Side-chain preferences of a minibinder against an actinomycete tRNA adenosine deaminase-associated protein

A surface that mixes exposed hydrocarbon with many carboxylates poses a double problem: a binder must cover the nonpolar patches while leaving the acidic groups solvated or paired. The site considered here, on a tRNA adenosine deaminase-associated protein from Actinomycetes, is such a surface, built from helices and loops. Nothing has been assayed, and all structures and effects on binding are computed predictions.

The target sequence, possibly one domain of the protein, is: MSDEDSLDFAIVVYREDDIWEAETLPVALTSDLDGLIHALRQQPSMNGTIGLVAVGDEFFVALRVFGERVEVFLSDIAASWDFPLAQQALEYLDVPVPDEDELDAILQDEETALPAGDLSIFADLGLDEMELGILSGDIDLLPEDVLSSIAARLGFSEPFERAIDSVFG

The starting 68-residue minibinder is: SVEEMGELVEELAQYLFDFADELSGGNPEERKRLRRVATFYIAQLFLPYLQARREEEKEEEEEEEEEQ

Folding the sequences together gives this model.
């Protein structure tokens, strides 16, 4: 059994001289929100440093760091039941882990996921709140595919795809 | 109350999904799209409810620590 079916990755995206760059981060950071924030701070960017993290074909986390200001978006609040990064994201957002029965009663349709956090995280870059919410709620899409769509919308597909290829290549 | 907020969010979520289904007119792609829009609005309701619950939990923990 090959590990190339694993979809855990973390990528930092930043702008240098008006050019988008993307680099992989250590996979250990896919379960370490504080480590992710620290890593992003080491690569300052004019419009904030972006972190894109995909975990277990289950969910993604998007981060944006402007010095001490941190914005966090979690694609699927239910991931907090099983995944440390999602639990850490909810703690950062001051949102408790939801009760299983309660969330099931609210969603009733298991074809969608509820996000948590800053839906406006990329609005100034052209991906508004509703569009991000709709993308994150489509459970038919793998997290890596959603992140690739985000990269395309924001204009950094090429460096993003190169970084992903380096993880799996 | 926080409990009443939870009940209201559940009722509104059902209403939003039913409304999305009605607006879709039986078109399965439109139903899927409209349900995802409904989910966006449900998140706007559910998250403040969860945060209100967290606030109650923090107040209870602080009172217990002070009593000990």
């Amino acid at each position: 059994m090959s590990d190339e079916d694993s979809l855990d990755f973390a990528i930092v995206v930043y702008r240098e001289d008006d050019i988008w760059e993307a680099e992989t981060l250590p996979v250990a950071l896919t379960s370490d929100l504080d480590g992710l924030i620290h890593a992003l701070r080491q690569q300052p960017s004019m419009n904030g440093t972006i972190g894109l993290v995909a975990v277990g074909d289950e969910f993604f986390v998007a981060l944006r760091v402007f010095g001490e200001r941190v914005e966090v978006f979690l694609s699927d609040i239910a991931a907090s039941w099983d995944f440390p990064l999602a639990q850490q994201a909810l703690e950062y957002l001051d949102v408790p882990v939801p009760d299983e029965d309660e969330l099931d009663a609210i969603l009733q349709d298991e074809e969608t996921a509820l996000p948590a956090g800053d839906l406006s995280i990329f609005a100034d870059l052209g991906l508004d709140e509703m569009e991000l919410g709709i993308l994150s709620g489509d459970i038919d899409l793998l997290p890596e595919d959603v992140l690739s769509s985000i990269a395309a919308r924001l204009g950094f597909s090429e460096p993003f795809e190169r970084a992903i290829d380096s993880v799996f290549g | 109350s926080v409990e009443e907020m939870g009940e209201l969010v559940e009722e509104l979520a059902q209403y939003l999904f039913d409304f999305a289904d009605e607006l879709s007119g039986g078109n399965p792609e439109e139903r899927k799209r409209l349900r995802r829009v409904a989910t966006f609005y449900i998140a706007q309701l559910f998250l403040p409810y969860l945060q209100a619950r967290r606030e109650e939990e923090k107040e209870e923990e602080e009172e217990e620590e002070e009593e000990q």

The binder meets the target with two helices, chiefly the second. Each design applies mutations to the best binder so far, called the incumbent, and is compared with it.

In complex with the target, the Arg35Pro + Tyr49Trp + Leu50Phe variant is predicted to have much lower affinity. In the starting binder, Arg35 pairs with target Asp109, Tyr49 hydrogen-bonds to target Glu102, and Leu50 rests on target Val95 and Pro96. The variant cannot be placed reliably. Proline may disrupt the second helix and the larger rings may crowd the interface, but these effects cannot be separated.

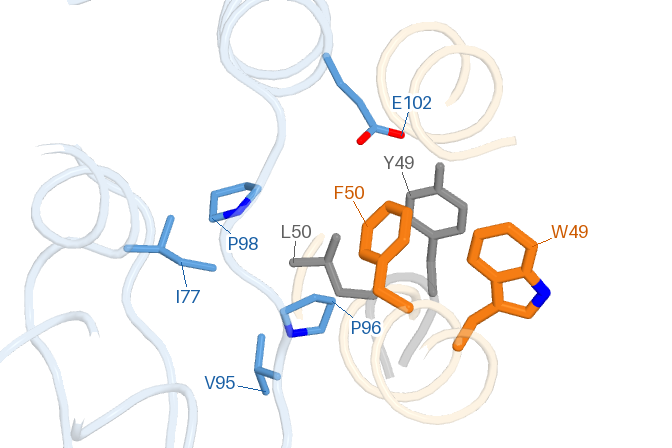
Leu50Phe and Tyr49Trp are laid onto the earlier pose near target Val95, Pro96 and Glu102, with old side chains gray, new ones orange and target residues blue. In every panel, a dashed line is a polar contact in that particular model; a bond that most other predictions lack is treated as absent in the text.

The next design carries Arg35Val alone. The predicted outcome is a large gain of affinity, and it becomes the incumbent. Position 35 trades its salt bridge to target Asp109 for packing against target Glu110 and Thr112. A compact nonpolar group plausibly suits this loop better than a long, flexible, charged one.

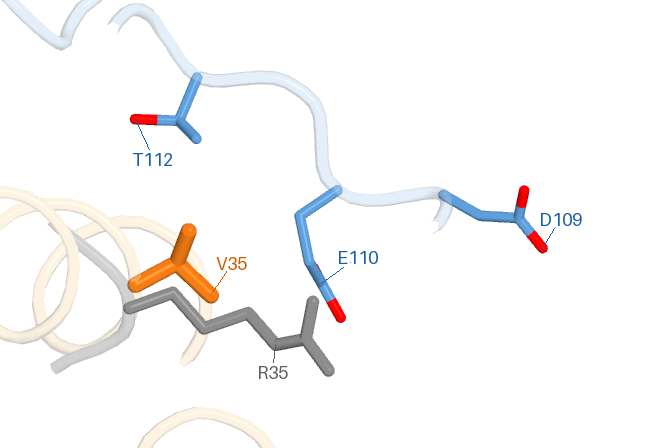
Arg35Val is shown with target Asp109, Glu110 and Thr112.

The complex bearing Phe17Gln is expected to be far looser than the incumbent's. On the first helix, Phe17 lies against target Leu107 and Glu110. Glutamine keeps the Glu110 contact and hydrogen-bonds to the backbone of target Ile106, but leaves Leu107. Binder Thr39 also loses its hydrogen bond to target Thr112. The new polar bond apparently cannot replace the ring's packing.

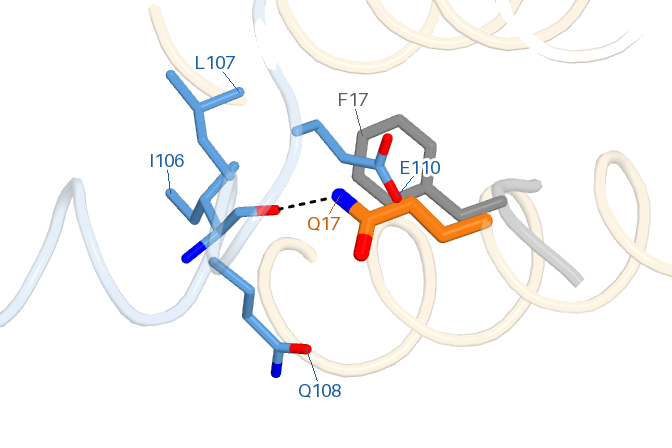
Phe17Gln is shown with target Ile106, Leu107 and Glu110.

Carrying Glu10Leu + Tyr41Phe, the binder is predicted to engage the target about as before. Leu10 settles against target Ala105 and Ile106, which glutamate only grazes, and Phe41 keeps the tyrosine's contact with target Met130. The added packing brings no evident benefit, and the incumbent stands.

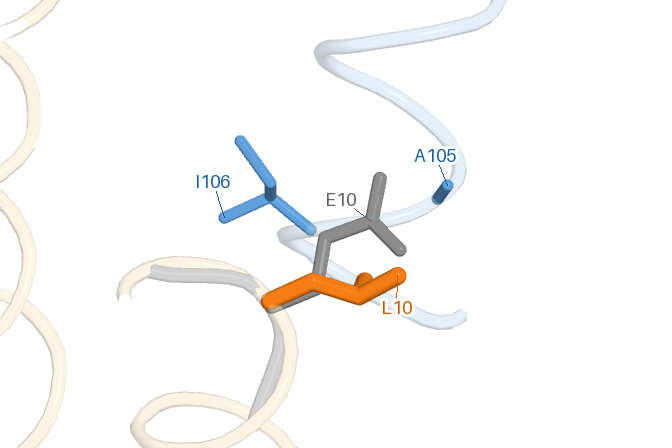
Glu10Leu is shown with target Ala105 and Ile106.

Once Arg54Leu is in the sequence, computed affinity is far lower. Arg54, late in the second helix, forms a salt bridge with target Asp94 and lies against target Pro96. The variant has no dependable binding geometry, perhaps because leucine offers nothing to the carboxylate.

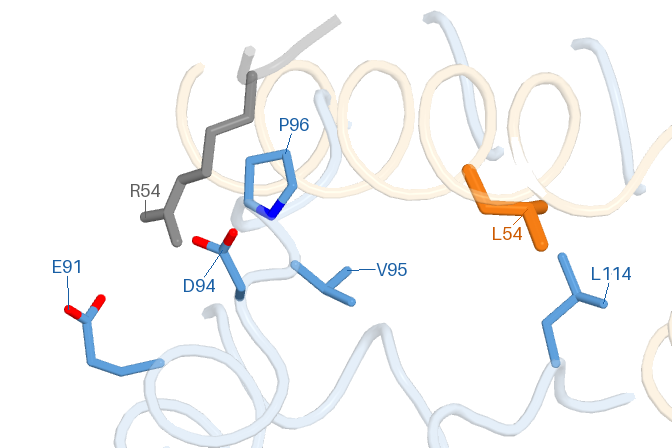
Arg54Leu is laid onto the earlier pose near target Glu91, Asp94 and Pro96.

Phe17Leu + Phe46Ile is modelled as an affinity-reducing change. Leu17 still reaches target Leu107 and Glu110. Ile46 retains target Ile106 and Leu114 but loses Pro98 and Leu103, which the phenyl ring also touches. Poorer filling of this hydrophobic patch is a reasonable explanation, although neither mutation is tested alone.

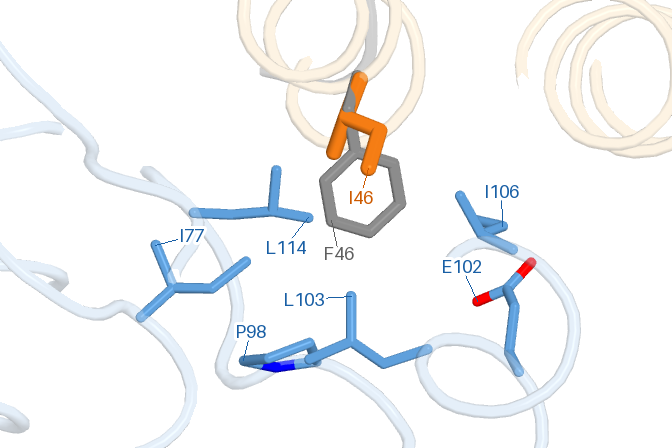
Phe46Ile is shown with target Pro98, Leu103, Ile106 and Leu114.

For Arg54Lys, the predicted outcome is essentially no change in affinity, and the incumbent stays. Lysine preserves the salt bridge to target Asp94 and the contact with Pro96, although binder Lys58 no longer pairs with Asp94. Set beside the leucine result, this suggests that positive charge matters more here than arginine's particular shape.

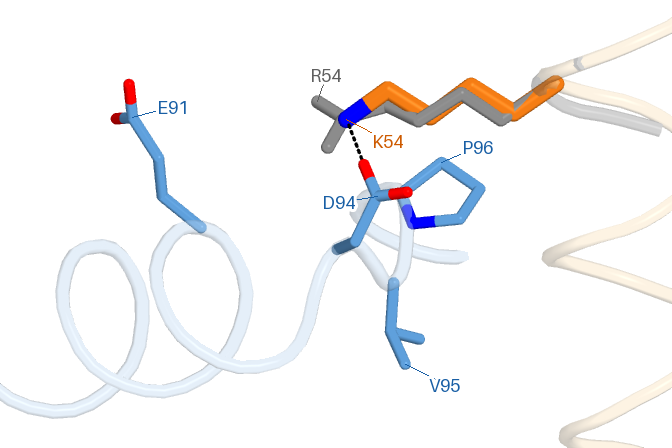
Arg54Lys is shown with target Glu91, Asp94 and Pro96.

The complex formed with Gln14Lys + Thr39Ile is predicted to be looser. Position 14 only brushes target Gln108 with either residue. Ile39 still touches target Thr112, but loses threonine's hydrogen bond to it and the contact with target Leu114. Binder Ile42 and Phe46 also part from target Leu114 and Leu103, respectively, so the extra bulk may displace the second helix.

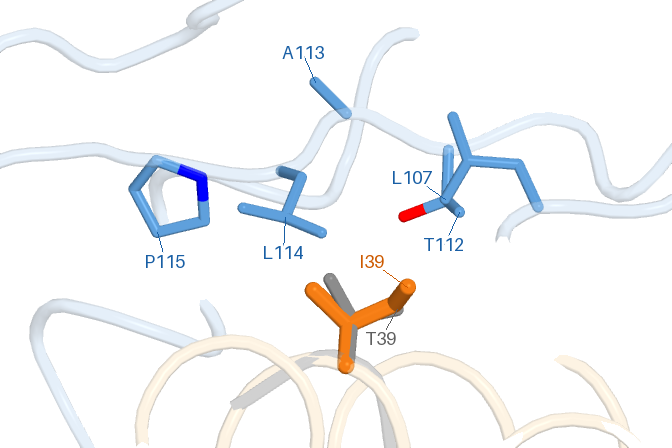
Thr39Ile is shown with target Leu107, Thr112 and Leu114.

With Glu10Asn + Glu55Asp, the binder is expected to bind much as before. Asn10 remains marginal beside target Ile106, while the shorter Asp55 no longer holds a negative charge near target Asp94. Any relief of repulsion may be offset by packing lost elsewhere, including that of binder Leu50 on target Val95. Neither mutation is kept.

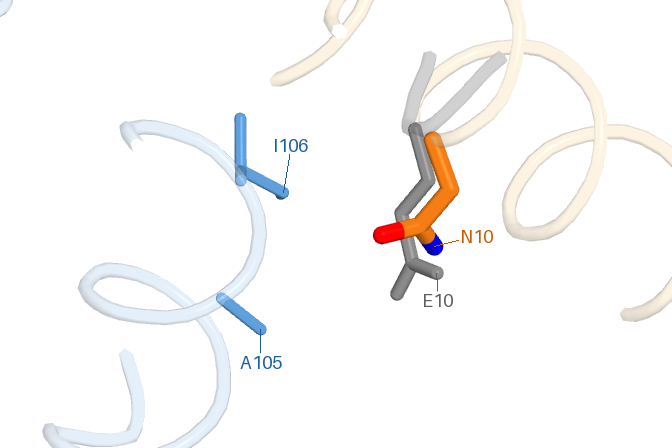
Glu10Asn is shown with target Ala105 and Ile106.

Once Val35Ile + Phe40Ala + Ile42Arg is introduced, predicted affinity falls sharply. In the incumbent, Val35 meets target Glu110 and Thr112, Phe40 covers target Leu119, Glu129 and Met130, and Ile42 touches target Leu114. No reliable complex emerges for the variant. Removing a broad ring and putting a charge beside leucine could each be costly, but the cause is unresolved.

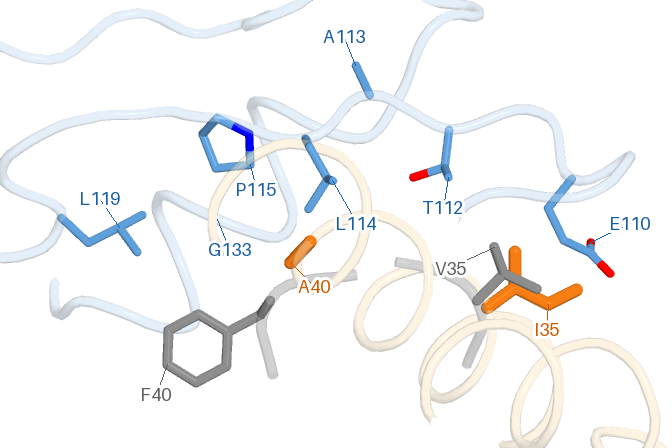
Phe40Ala and Val35Ile are laid onto the earlier pose near target Glu110, Thr112, Leu114 and Leu119.

Gln14Lys + Arg33Tyr + Thr39Ala is computed to be an affinity-enhancing change, and all three mutations enter the incumbent. Tyr33 lies against target Ile134, whereas arginine has no steady partner. Ala39 stays against target Thr112 without the hydrogen bond or the Leu114 contact, and Lys14 remains peripheral. New aromatic packing and an easier fit at 39 are both plausible contributors, though neither is isolated.

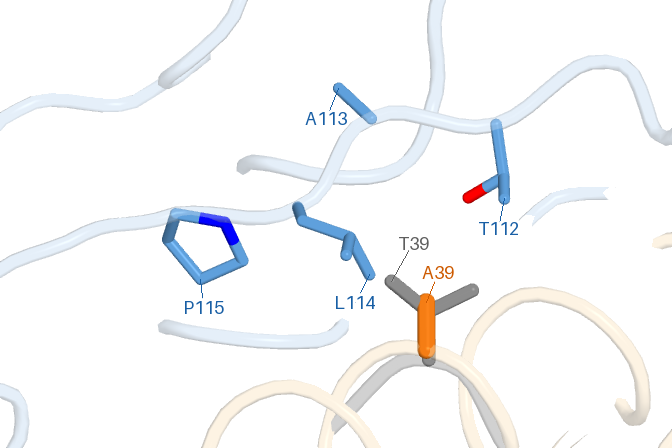
Thr39Ala is shown with target Thr112, Ala113, Leu114 and Pro115.

The next design carries Ala13Leu + Ala39Met + Leu47Tyr. The predicted outcome is a large loss of affinity. The replaced residues sit against target Ile106, Thr112 and Ala116, respectively, and every replacement is larger. Crowding is therefore a likely cause, but the modelled arrangement is too uncertain to locate it.

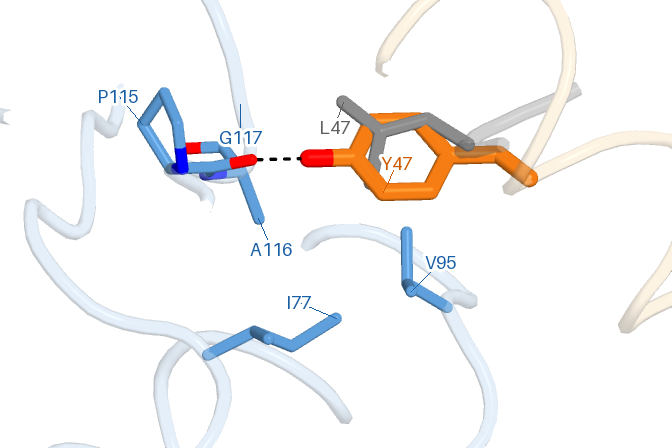
Leu47Tyr is shown with target Val95, Pro115 and Ala116.

The complex bearing Phe40Tyr is expected to be about as tight as the incumbent's, and the mutation is not retained. Either ring covers target Leu119, Glu129 and Met130, so the hydroxyl seems to be tolerated without adding anything.

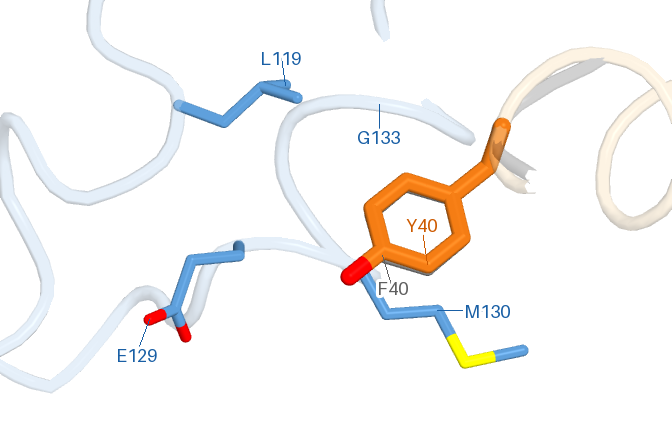
Phe40Tyr is shown with target Leu119, Glu129 and Met130.

Given Arg54Lys, the present incumbent is predicted to bind about as before. Here arginine pairs with target Glu91 as well as Asp94. Lysine keeps the Asp94 bridge and the packing on target Pro96, which suggests that the Glu91 pairing is dispensable. The incumbent is unchanged.

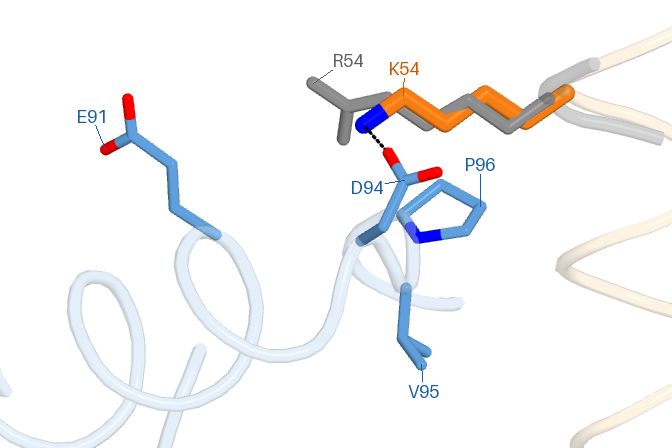
Arg54Lys is shown beside target Glu91, Asp94, Val95 and Pro96.

The Ala39Trp + Tyr41His + Gln51Glu variant is predicted to have greatly reduced affinity. Its contacts cannot be assigned with confidence. Tryptophan may not fit where alanine meets target Thr112, and histidine is a more polar neighbour for target Met130. Glutamate cannot donate a hydrogen bond to the backbone of target Leu93 as glutamine can, and it adds negative charge near an acidic loop. Any of these could contribute.

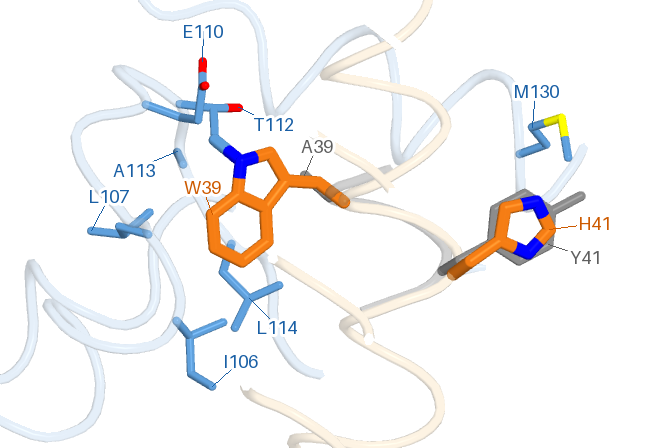
Ala39Trp and Tyr41His are shown with target Leu107, Thr112, Leu114 and Met130.

For Glu10Ile, the predicted outcome is no appreciable change in affinity, and glutamate stays. Both side chains merely skim target Ala105, Ile106 and Gln108. As with the designs containing leucine or asparagine here, the result suggests a permissive position at the rim.

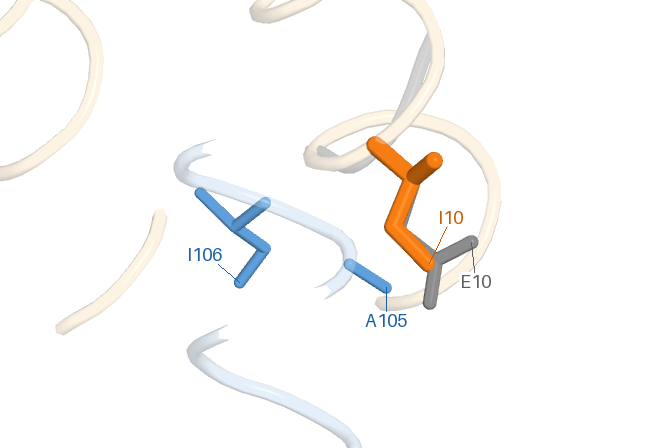
Glu10Ile is shown with target Ala105 and Ile106.

The complex formed with Phe17Tyr is modelled as comparable in strength to the incumbent's, so phenylalanine remains. Tyrosine keeps the contacts with target Leu107 and Glu110, adds Gln108, and hydrogen-bonds to the Ile106 backbone. Glutamine also bonds to that backbone yet fares much worse, which points to ring packing as the important feature.

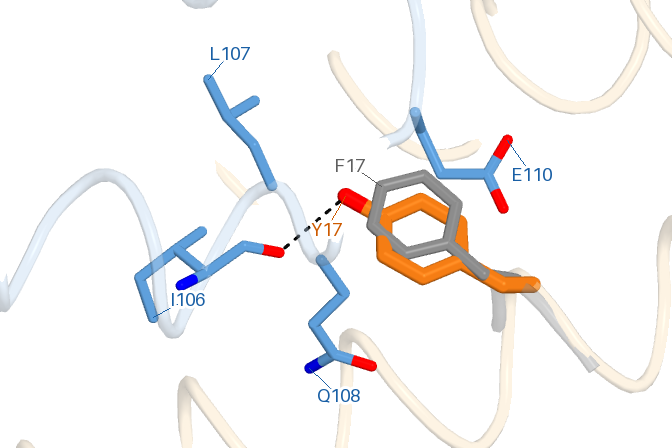
Phe17Tyr is shown with target Ile106, Leu107, Gln108 and Glu110.

Once Leu47Val + Arg54Lys is in the sequence, predicted affinity is higher, and both mutations are kept. Val47 retains target Ala116 and adds Val95, while Lys54 maintains the bridge to target Asp94. Binder Ala43, Gln44 and Leu50 gain contacts with target Leu114, Leu119 and Pro98, respectively. Because Arg54Lys alone is neutral in the same background, valine probably drives the gain, perhaps by letting the helix sit closer.

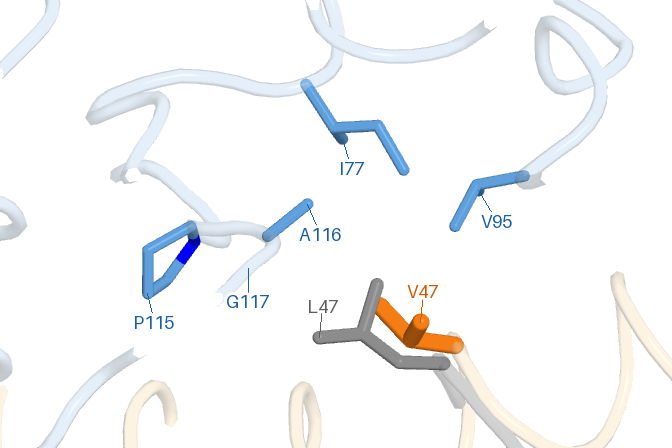
Leu47Val is shown with target Val95, Pro115 and Ala116.

The best design overall is thus Gln14Lys + Arg33Tyr + Arg35Val + Thr39Ala + Leu47Val + Arg54Lys. Its interface is modelled with confidence, and it is predicted to bind far better than the starting binder.

Its sequence is: SVEEMGELVEELAKYLFDFADELSGGNPEERKYLVRVAAFYIAQLFVPYLQARKEEEKEEEEEEEEEQ

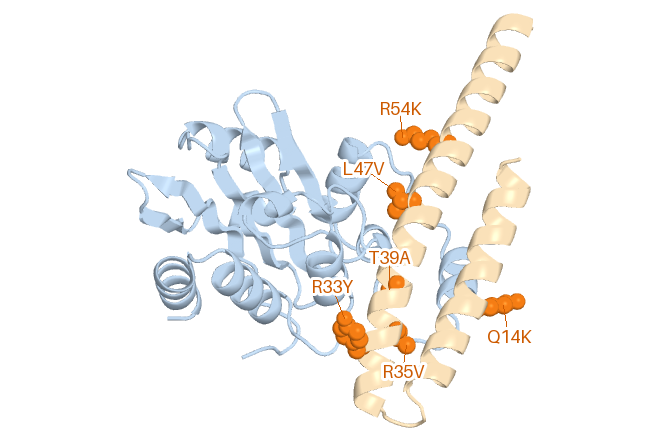
The final complex is shown with the target pale blue, the binder pale orange and side chains that differ from the start as orange spheres.

The predictions favor a binder whose second helix presents compact side chains to the target loop running from Glu110 to Ala116. Valine at 35 has the clearest support, followed by valine at 47, while alanine at 39 is supported only in combination. Aromatic rings suit the broader patches: phenylalanine or tyrosine at 17 against target Leu107 and at 40 against target Leu119 and Met130, phenylalanine at 46 among target Leu103, Ile106 and Leu114, and possibly tyrosine at 33 against target Ile134.

Around this core, the predictions favor arginine or lysine at 54 opposite target Asp94. Binder Arg31, Lys32, Arg36 and Arg53 also pair with target carboxylates, and Tyr49 and Gln51 supply hydrogen bonds, though none of these is tested individually. Positions 10 and 14 appear to contribute little. The changes most clearly disfavored are replacing the ring at 17 with a flexible polar chain and removing the charge at 54. Combined mutations also argue, less directly, against bulk at 13, 39 and 47, loss of the rings at 40 and 46, and proline within the second helix.